The target was a CENP-V/GFA domain-containing protein from Bradyrhizobium.

Target sequence: MSTITGGCHCGAIRYEVEGEAIVHALCHCRDCRLHAGAPVVGWTMYPEGAVKVTKGEPKVYRSSEHGRRHFCAACGTGLFYVNADMLPGIIDIQSATYDDPEAVPATMQIQVAERLSWMEHADELPGFERYPPQP

Starting minibinder: QELTEAEKKRELFNRAVESLLRMIRMFKAEKRKHHHHSEQDELFEEFLRRALRVILESGARNAGVSEEEARRIREFILRELNAQ

The predicted pose of the binder on its target:
């Protein structure tokens, strides 16, 4: 039985998840980008009962009629997404908030119709191990 | 009257099974629109089979669903997925 742990940036909210993820998908939709302040968001999907908040209490933002985004009110970190109309009984966890974000690799991308064009080939951008050299 | 913790866990499990069945039915409706396999159909079917396994194993265990009941539900869902 595997247990993965995670939480928000400031540590006020902690969670555990038991069991295997259904999928880890990278979502490019505008709603996810705006809420996280990021060009793409990784979501690991689970049966909702697999997730337990062990410290603190996330605040909930009603992002659409049925979308509920759970986040830390102290530091702003987004944690979970639930849509009880489209996917009752299912919860998505922002994979970047795991203590070990390498634990569950992504295996698909979704909402690529809304993907930023410069993200499509992000792996082709010049990469530096740390900061680039100063001129 | 408020649900007990066990009743809440079972309700969440029932909803997850409903989500899986809805996704399966949607997939089959889309698949009927074309006569050849596609890579996306194969990937989505793999996703559905993984969802089935996770929900009926760890999801069922967390909700206190017996192994026998979980097996019967799994068999029903597999028939839905594999049906023409």
């Amino acid at each position: 039985m595997s247990t993965i742990t995670g939480g928000c940036h400031c540590g006020a909210i902690r969670y555990e998840v038991e069991g295997e993820a259904i999928v880890h998908a990278l979502c490019h939709c505008r709603d996810c980008r705006l809420h996280a302040g990021a060009p793409v968001v990784g979501w690991t999907m689970y049966p909702e009962g697999a997730v337990k908040v062990t410290k603190g209490e996330p605040k909930v933002y009603r992002s659409s009629e049925h979308g509920r985004r759970h986040f830390c009110a102290a530091c702003g970190t987004g944690l979970f997404y639930v849509n009880a109309d489209m996917l009752p009984g299912i919860i998505d966890i922002q994979s970047a908030t795991y203590d070990d974000p390498e634990a569950v690799p992504a295996t698909m991308q979704i909402q690529v119709a809304e993907r930023l064009s410069w993200m499509e080939h992000a792996d082709e951008l010049p990469g530096f191990e740390r900061y680039p050299p100063q001129p | 009257q408020e649900l007990t913790e066990a009743e809440k866990k079972r309700e969440l499990f029932n909803r997850a099974v409903e989500s899986l069945l809805r996704m399966i039915r949607m997939f089959k409706a889309e698949k009927r629109k074309h006569h050849h396999h596609s890579e996306q159909d194969e990937l989505f079917e793999e996703f559905l089979r993984r969802a089935l396994r996770v929900i009926l194993e760890s999801g069922a265990r967390n909700a206190g669903v017996s192994e026998e009941e979980a097996r019967r539900i799994r068999e029903f869902i597999l028939r839905e997925l594999n049906a023409q």

Every structure and outcome here came from a computer's prediction of the interface, and none from a laboratory measurement.

## Trial 1: position 12

Once L12V was made, the predicted interaction with the target was undermined. L12, on the binder's first helix, lay against target E48, and valine kept that contact. Valine is shorter and less comfortable in a helix, so the cost may have come from looser packing or a less stable helix. The starting design remained the baseline.

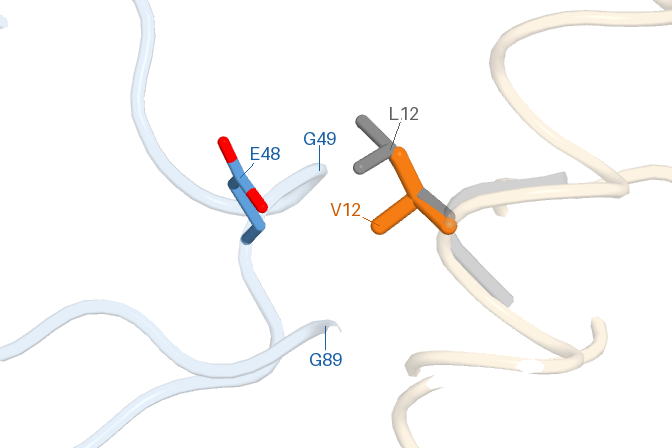
L12V beside target E48, G49 and G89, with the old side chain gray, the new one orange and target residues blue. Only one of the repeated predictions is pictured each time, with dashes for its possible hydrogen bonds; a bond that most other predictions lack is treated as absent in the text.

## Trial 2: positions 15 and 16

Variant R15F+A16L came out as strongly affinity-lowering in the prediction. Binder R15 had rested on target P88, and A16 on G89, but the variant could not be placed reliably on the target. An alanine facing a glycine suggests a close approach with little room for leucine, though the phenylalanine could also have been responsible. We kept the baseline.

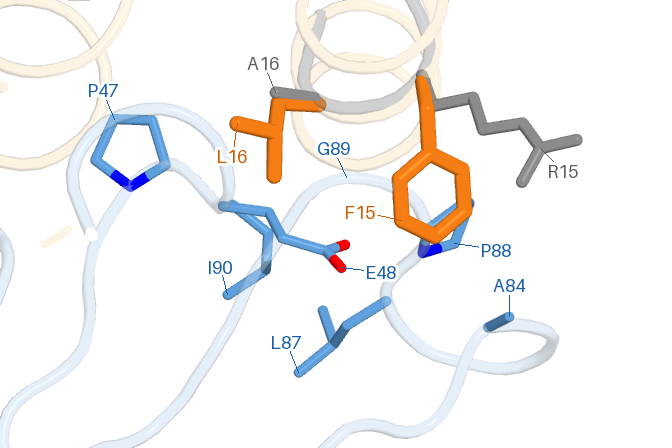
R15F+A16L laid onto the earlier design's pose, near target L87, P88 and G89.

## Trial 3: positions 16 and 19

The A16Q+S19V form of the binder was predicted to grip the target far less tightly. Binder S19 had touched target L87 and hydrogen-bonded to the backbone of P88. Valine has no hydroxyl to offer, and glutamine added bulk opposite target G89. Either might explain why no convincing binding arrangement emerged, and neither was kept.

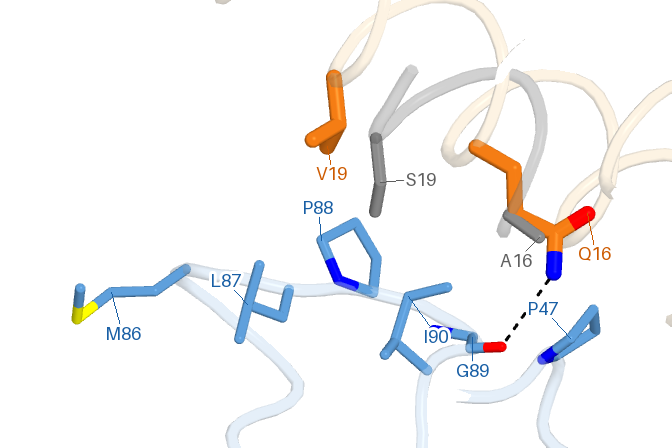
A16Q+S19V near target L87, P88, G89 and I90.

## Trial 4: positions 44, 47 and 62

Now, when it came to F44M+F47L+N62H, predicted binding got better. All three sat on the binder's second helix, where position 44 made no lasting target contact before or after. F47 had covered target I22, V23 and M45, while leucine reached only V23. N62 had hydrogen-bonded to the backbone of target G49; histidine instead bonded to target E18 and lay against E18, G49 and A50.

Binder R61 also gained a salt bridge to target E18, and R15 a bond to the backbone of A84, although S19 and R22 gave up some contacts. The new interactions around target E18 were a plausible source of the gain, but we could not credit any one substitution. This variant became the baseline.

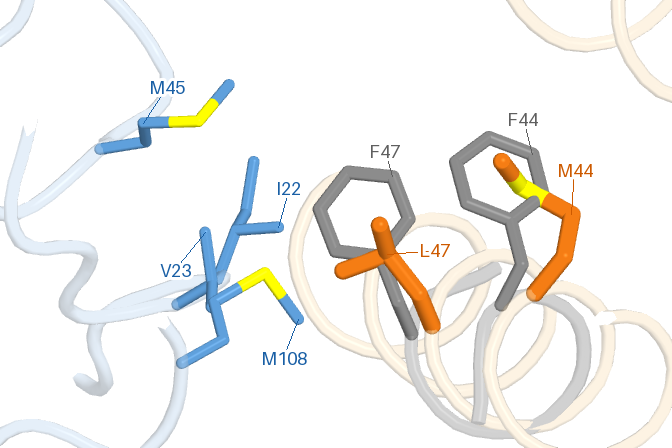
F44M+F47L near target I22, V23, M45 and M108.

## Trial 5: positions 12 and 47

With L12E+L47I in place, the modelled interaction was weakened. Binder L12 had been touching target E48 and G89, and glutamate put a negative charge close to the negative E48. Isoleucine at 47 kept target V23 and added M108. Repulsion was the likelier culprit, though the pair was not separated. The baseline stood.

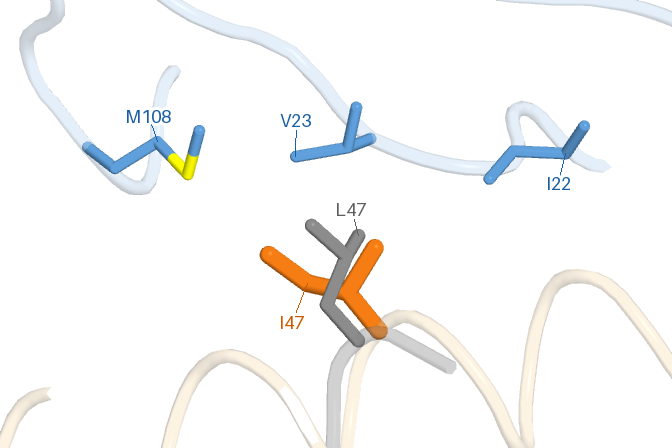
L47I near target I22, V23 and M108.

## Trial 6: positions 47 and 50

Variant L47R+R50N was computed to lower affinity sharply. Binder L47 and R50 had leaned on target V23 and I22, respectively, and the variant found no dependable position. Putting a charge against V23 while shortening the side chain over I22 probably suited this hydrophobic strand poorly. We carried neither forward.

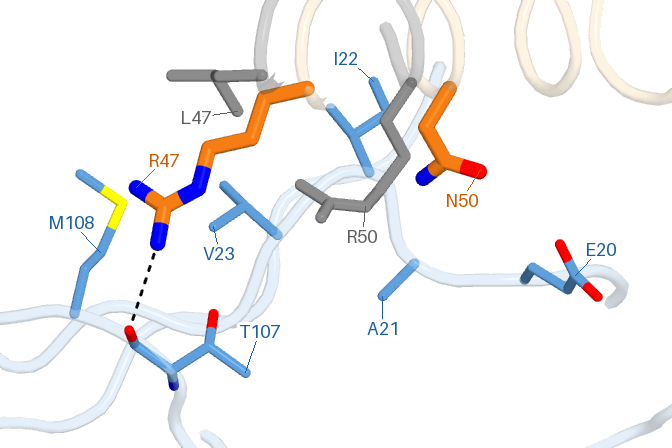
L47R+R50N near target E20, I22 and V23.

## Trial 7: positions 16, 53 and 54

The A16R+R53Y+V54I binder was expected to hold the target much more loosely. Its placement was uncertain, so only the old contacts could guide us. Tyrosine removed the charge behind binder R53's salt bridge to target E20. Isoleucine enlarged a residue fitted against target E20, I22 and P47, and arginine may have crowded G89. The baseline was unchanged.

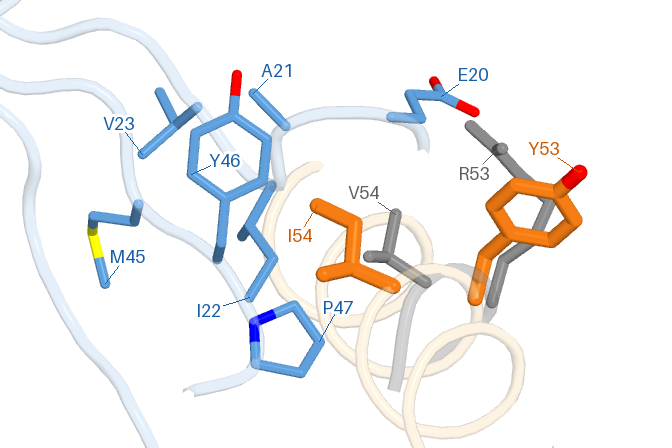
R53Y+V54I laid onto the earlier design's pose, near target E20, I22 and P47.

## Trial 8: positions 12 and 47

As for L12Y+L47E, predicted binding got much worse. Tyrosine stayed on target E48 but lost G89, and glutamate left target V23 for M108. Binder R61's salt bridge to target E18 disappeared, as did R15's bond to A84. A carboxylate was presumably a poor partner for that greasy surface, though the bulky tyrosine may have contributed. Both were dropped.

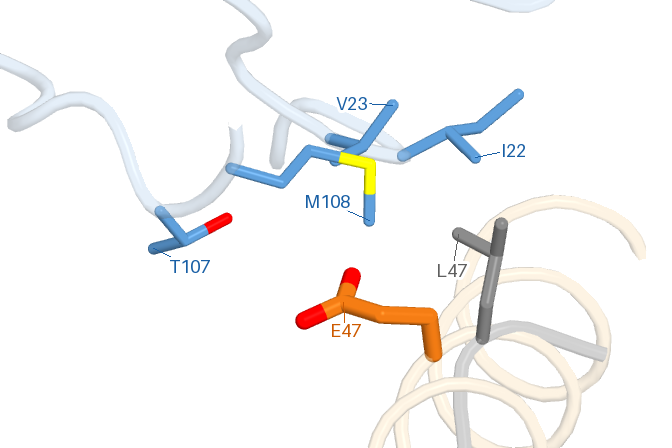
L47E near target I22, V23 and M108.

## Trial 9: positions 47, 51 and 61

Once L47W+A51I+R61I was introduced, the computed interaction was severely undermined, and no trustworthy complex emerged. Binder L47 had sat on target V23, and A51 had just grazed I22, so enlarging both may have overfilled the space. Isoleucine at 61 also could not replace arginine's salt bridge to target E18. We stayed with the baseline.

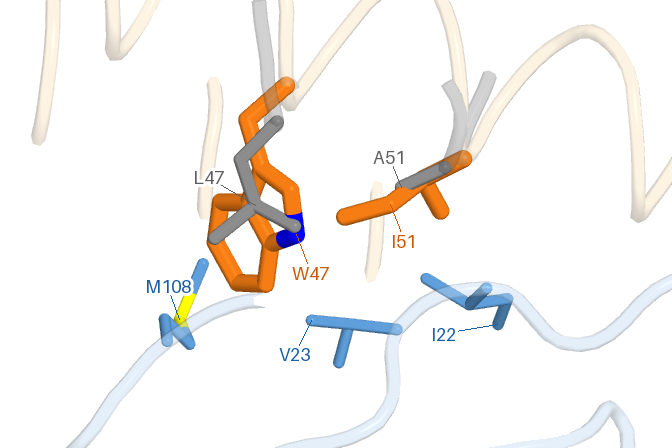
L47W+A51I near target I22, V23 and M108.

## Trial 10: positions 16, 47 and 59

Variant A16R+L47Q+G59D was predicted to be strongly affinity-lowering. Again the binder could not be positioned with confidence. Arginine brought bulk opposite target G89, glutamine brought a polar group to V23, and aspartate added a charged side chain where glycine had only brushed P47. Any of these could have hurt, and none was retained.

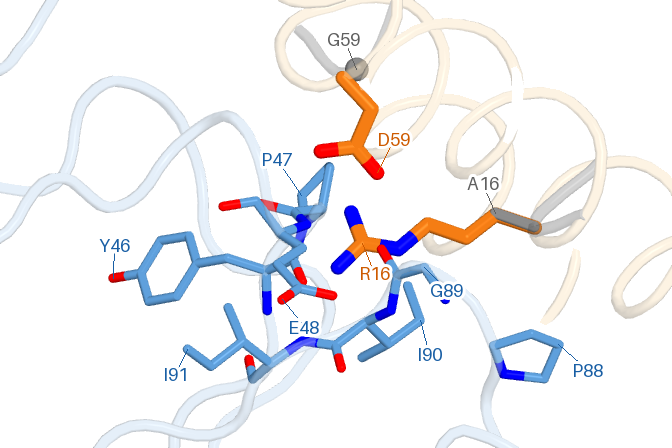
A16R+G59D laid onto the earlier design's pose, near target P47, E48 and G89.

## Trial 11: positions 15 and 47

The R15K+L47M form gripped the target more tightly in the prediction. Lysine stayed on target P88 but gave up arginine's bond to the backbone of A84, while methionine kept V23. Binder S19 regained target L87 and its hydrogen bond to P88, and R22 regained the backbone of D85. Meanwhile, binder R61 and H62 lost their polar links to target E18.

Perhaps these flexible side chains let the first helix settle better against the target's loop. The pair went forward together as the new baseline.

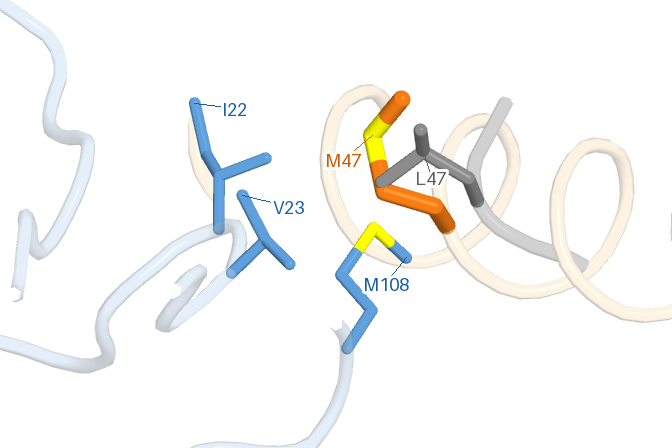
L47M near target I22, V23 and M108.

## Trial 12: positions 16 and 50

Now, with A16S+R50T, predicted binding stayed about where it was. Serine still touched target G89, although A16's backbone hydrogen bond to P88 was lost. Threonine kept target I22 but gave up R50's salt bridge to E20. So a small residue seemed acceptable at 16, and that bridge appeared dispensable in this pairing. The baseline did not move.

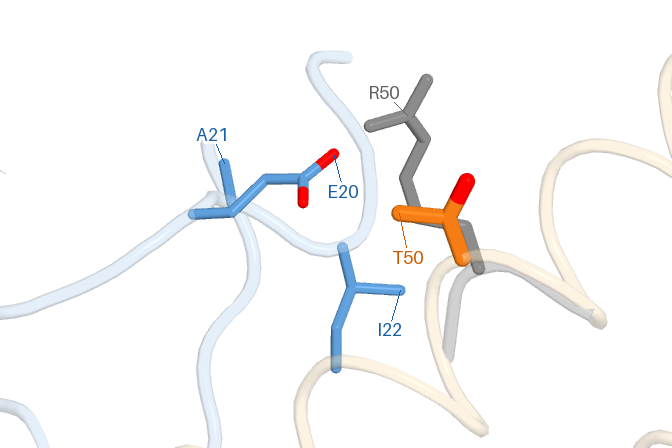
R50T near target E20, A21 and I22.

## Trial 13: position 22

Once R22I was made, the predicted interaction was strengthened. On the binder's first helix, arginine had hydrogen-bonded to the backbone of target D85 and M86; isoleucine only skimmed M86 and P88. Binder S58 gained target P47, while H62 slipped off target E18 and G49, and A16 lost its bond to P88. The contacts gave no clear explanation, but this substitution alone produced the gain, and it joined the baseline.

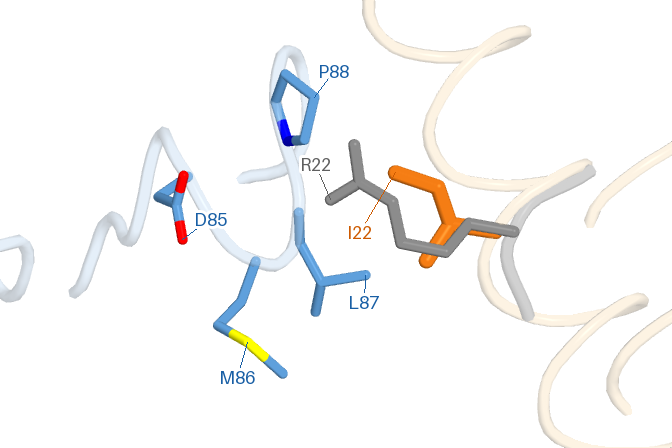
R22I near target D85, M86 and P88.

## Trial 14: positions 22 and 60

Variant I22R+A60I was modelled as roughly affinity-preserving. Arginine restored the bonds to the backbone of target D85 and M86, and binder position 60 made no persistent contact with either side chain. Either A60I offset the reversal indirectly, or isoleucine's advantage at 22 was not robust. The baseline kept I22 and A60.

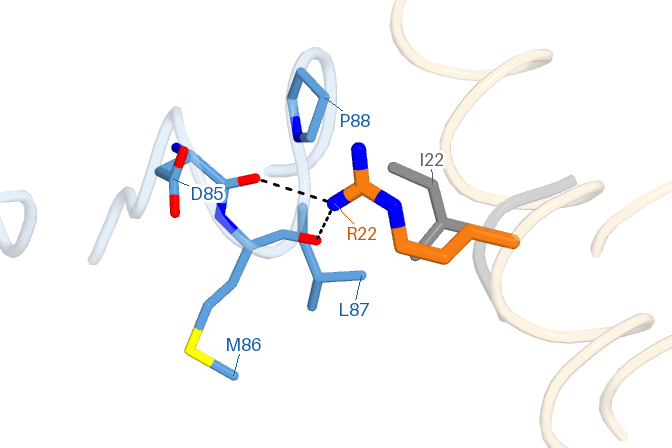
I22R near target D85, M86 and P88.

## Trial 15: positions 40 and 41

The Q40E+D41A binder was predicted to hold on far less tightly. Neither position, both on the second helix, had a stable target contact before or after. Elsewhere, binder S19 lost target L87 and S58 lost P47, while L12 and H62 gained contacts. That hinted at a shift of the helices, but left the large drop unexplained. We retained the baseline.

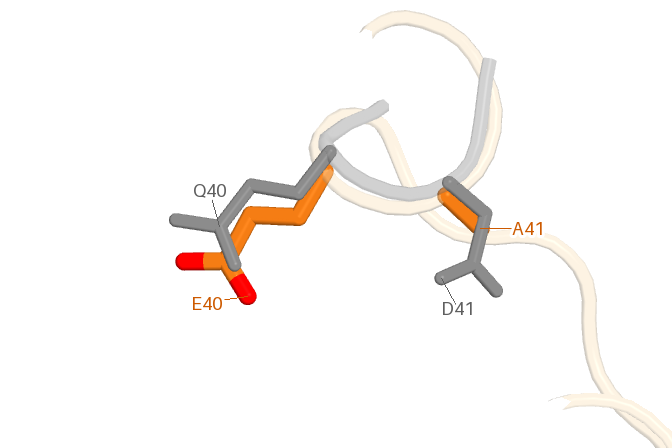
Q40E+D41A, with no target residue close enough to be drawn.

## Trial 16: positions 19 and 53

When it came to S19H+R53L, computed binding got far worse. Binder S19 had nestled among target L87, P88 and I90 and hydrogen-bonded to P88; histidine merely touched P88. Leucine lost R53's salt bridge to target E20. Binder K15, M23 and M47 also came away from target P88, L87 and I22, respectively, as though the larger histidine had wedged the surfaces apart. The lost bridge may have mattered too, and neither substitution was kept.

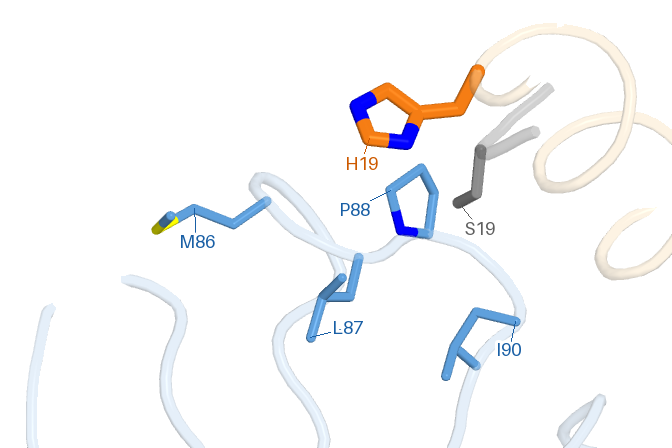
S19H near target L87, P88 and I90.

## Trial 17: positions 23 and 50

With M23Y+R50H, the predicted interaction was weakened. Tyrosine kept methionine's contact with target L87. Histidine lay on target E20 and I22 and bonded to the backbone of A21, but lost the salt bridge, and binder M47 lost target I22. Since threonine had managed without that bridge, a poor fit of either ring seemed the likelier cause. The baseline held.

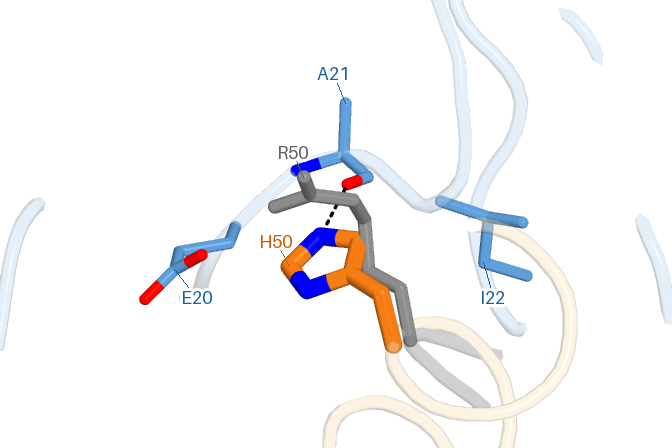
R50H near target E20, A21 and I22.

## What the target wanted

The best design came from trial 13 and carried R15K+R22I+F44M+F47M+N62H relative to the start. It was predicted to bind far better, with a confidently modelled interface.

Final sequence: QELTEAEKKRELFNKAVESLLIMIRMFKAEKRKHHHHSEQDELMEEMLRRALRVILESGARHAGVSEEEARRIREFILRELNAQ

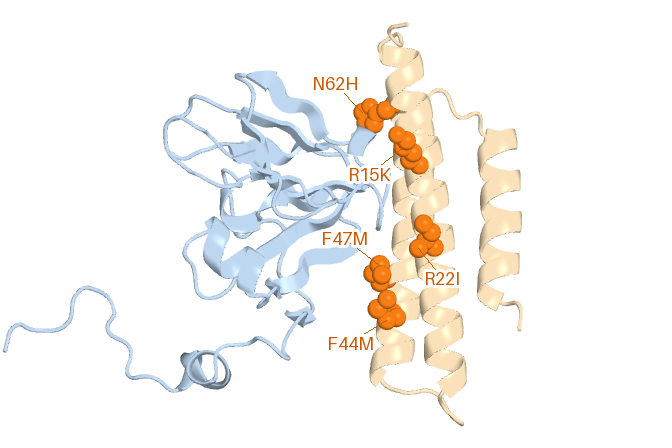
The whole final complex, with the target pale blue, the binder pale orange and side chains that differ from the start as orange spheres.

On the binder's first helix, the predictions favored a close fit to the target's L87–G89 loop: small residues at 16 and 19, with serine at 19 bonding to the backbone of P88. Around them, L12 lay on target E48, K15 on P88 and M23 on L87. Isoleucine was favored at 22, with some doubt.

On the second helix, they favored a flexible hydrophobic residue at 47, with A51 and V54, over target I22 and V23. Binder V54, I55 and S58 covered target P47, and R61 and H62 sat at the edge near target E18. Arginines at 50 and 53 paired with target E20; position 50 tolerated threonine, whereas both variants replacing R53 fared badly.

The predictions argued against valine or a negative charge at binder position 12, bulk at 16 or 19, polar or oversized residues at 47, and assuming that positions off the interface, such as 40 and 41, were free to change. Most of these warnings came from combined substitutions, so the blame on any single residue remained an inference.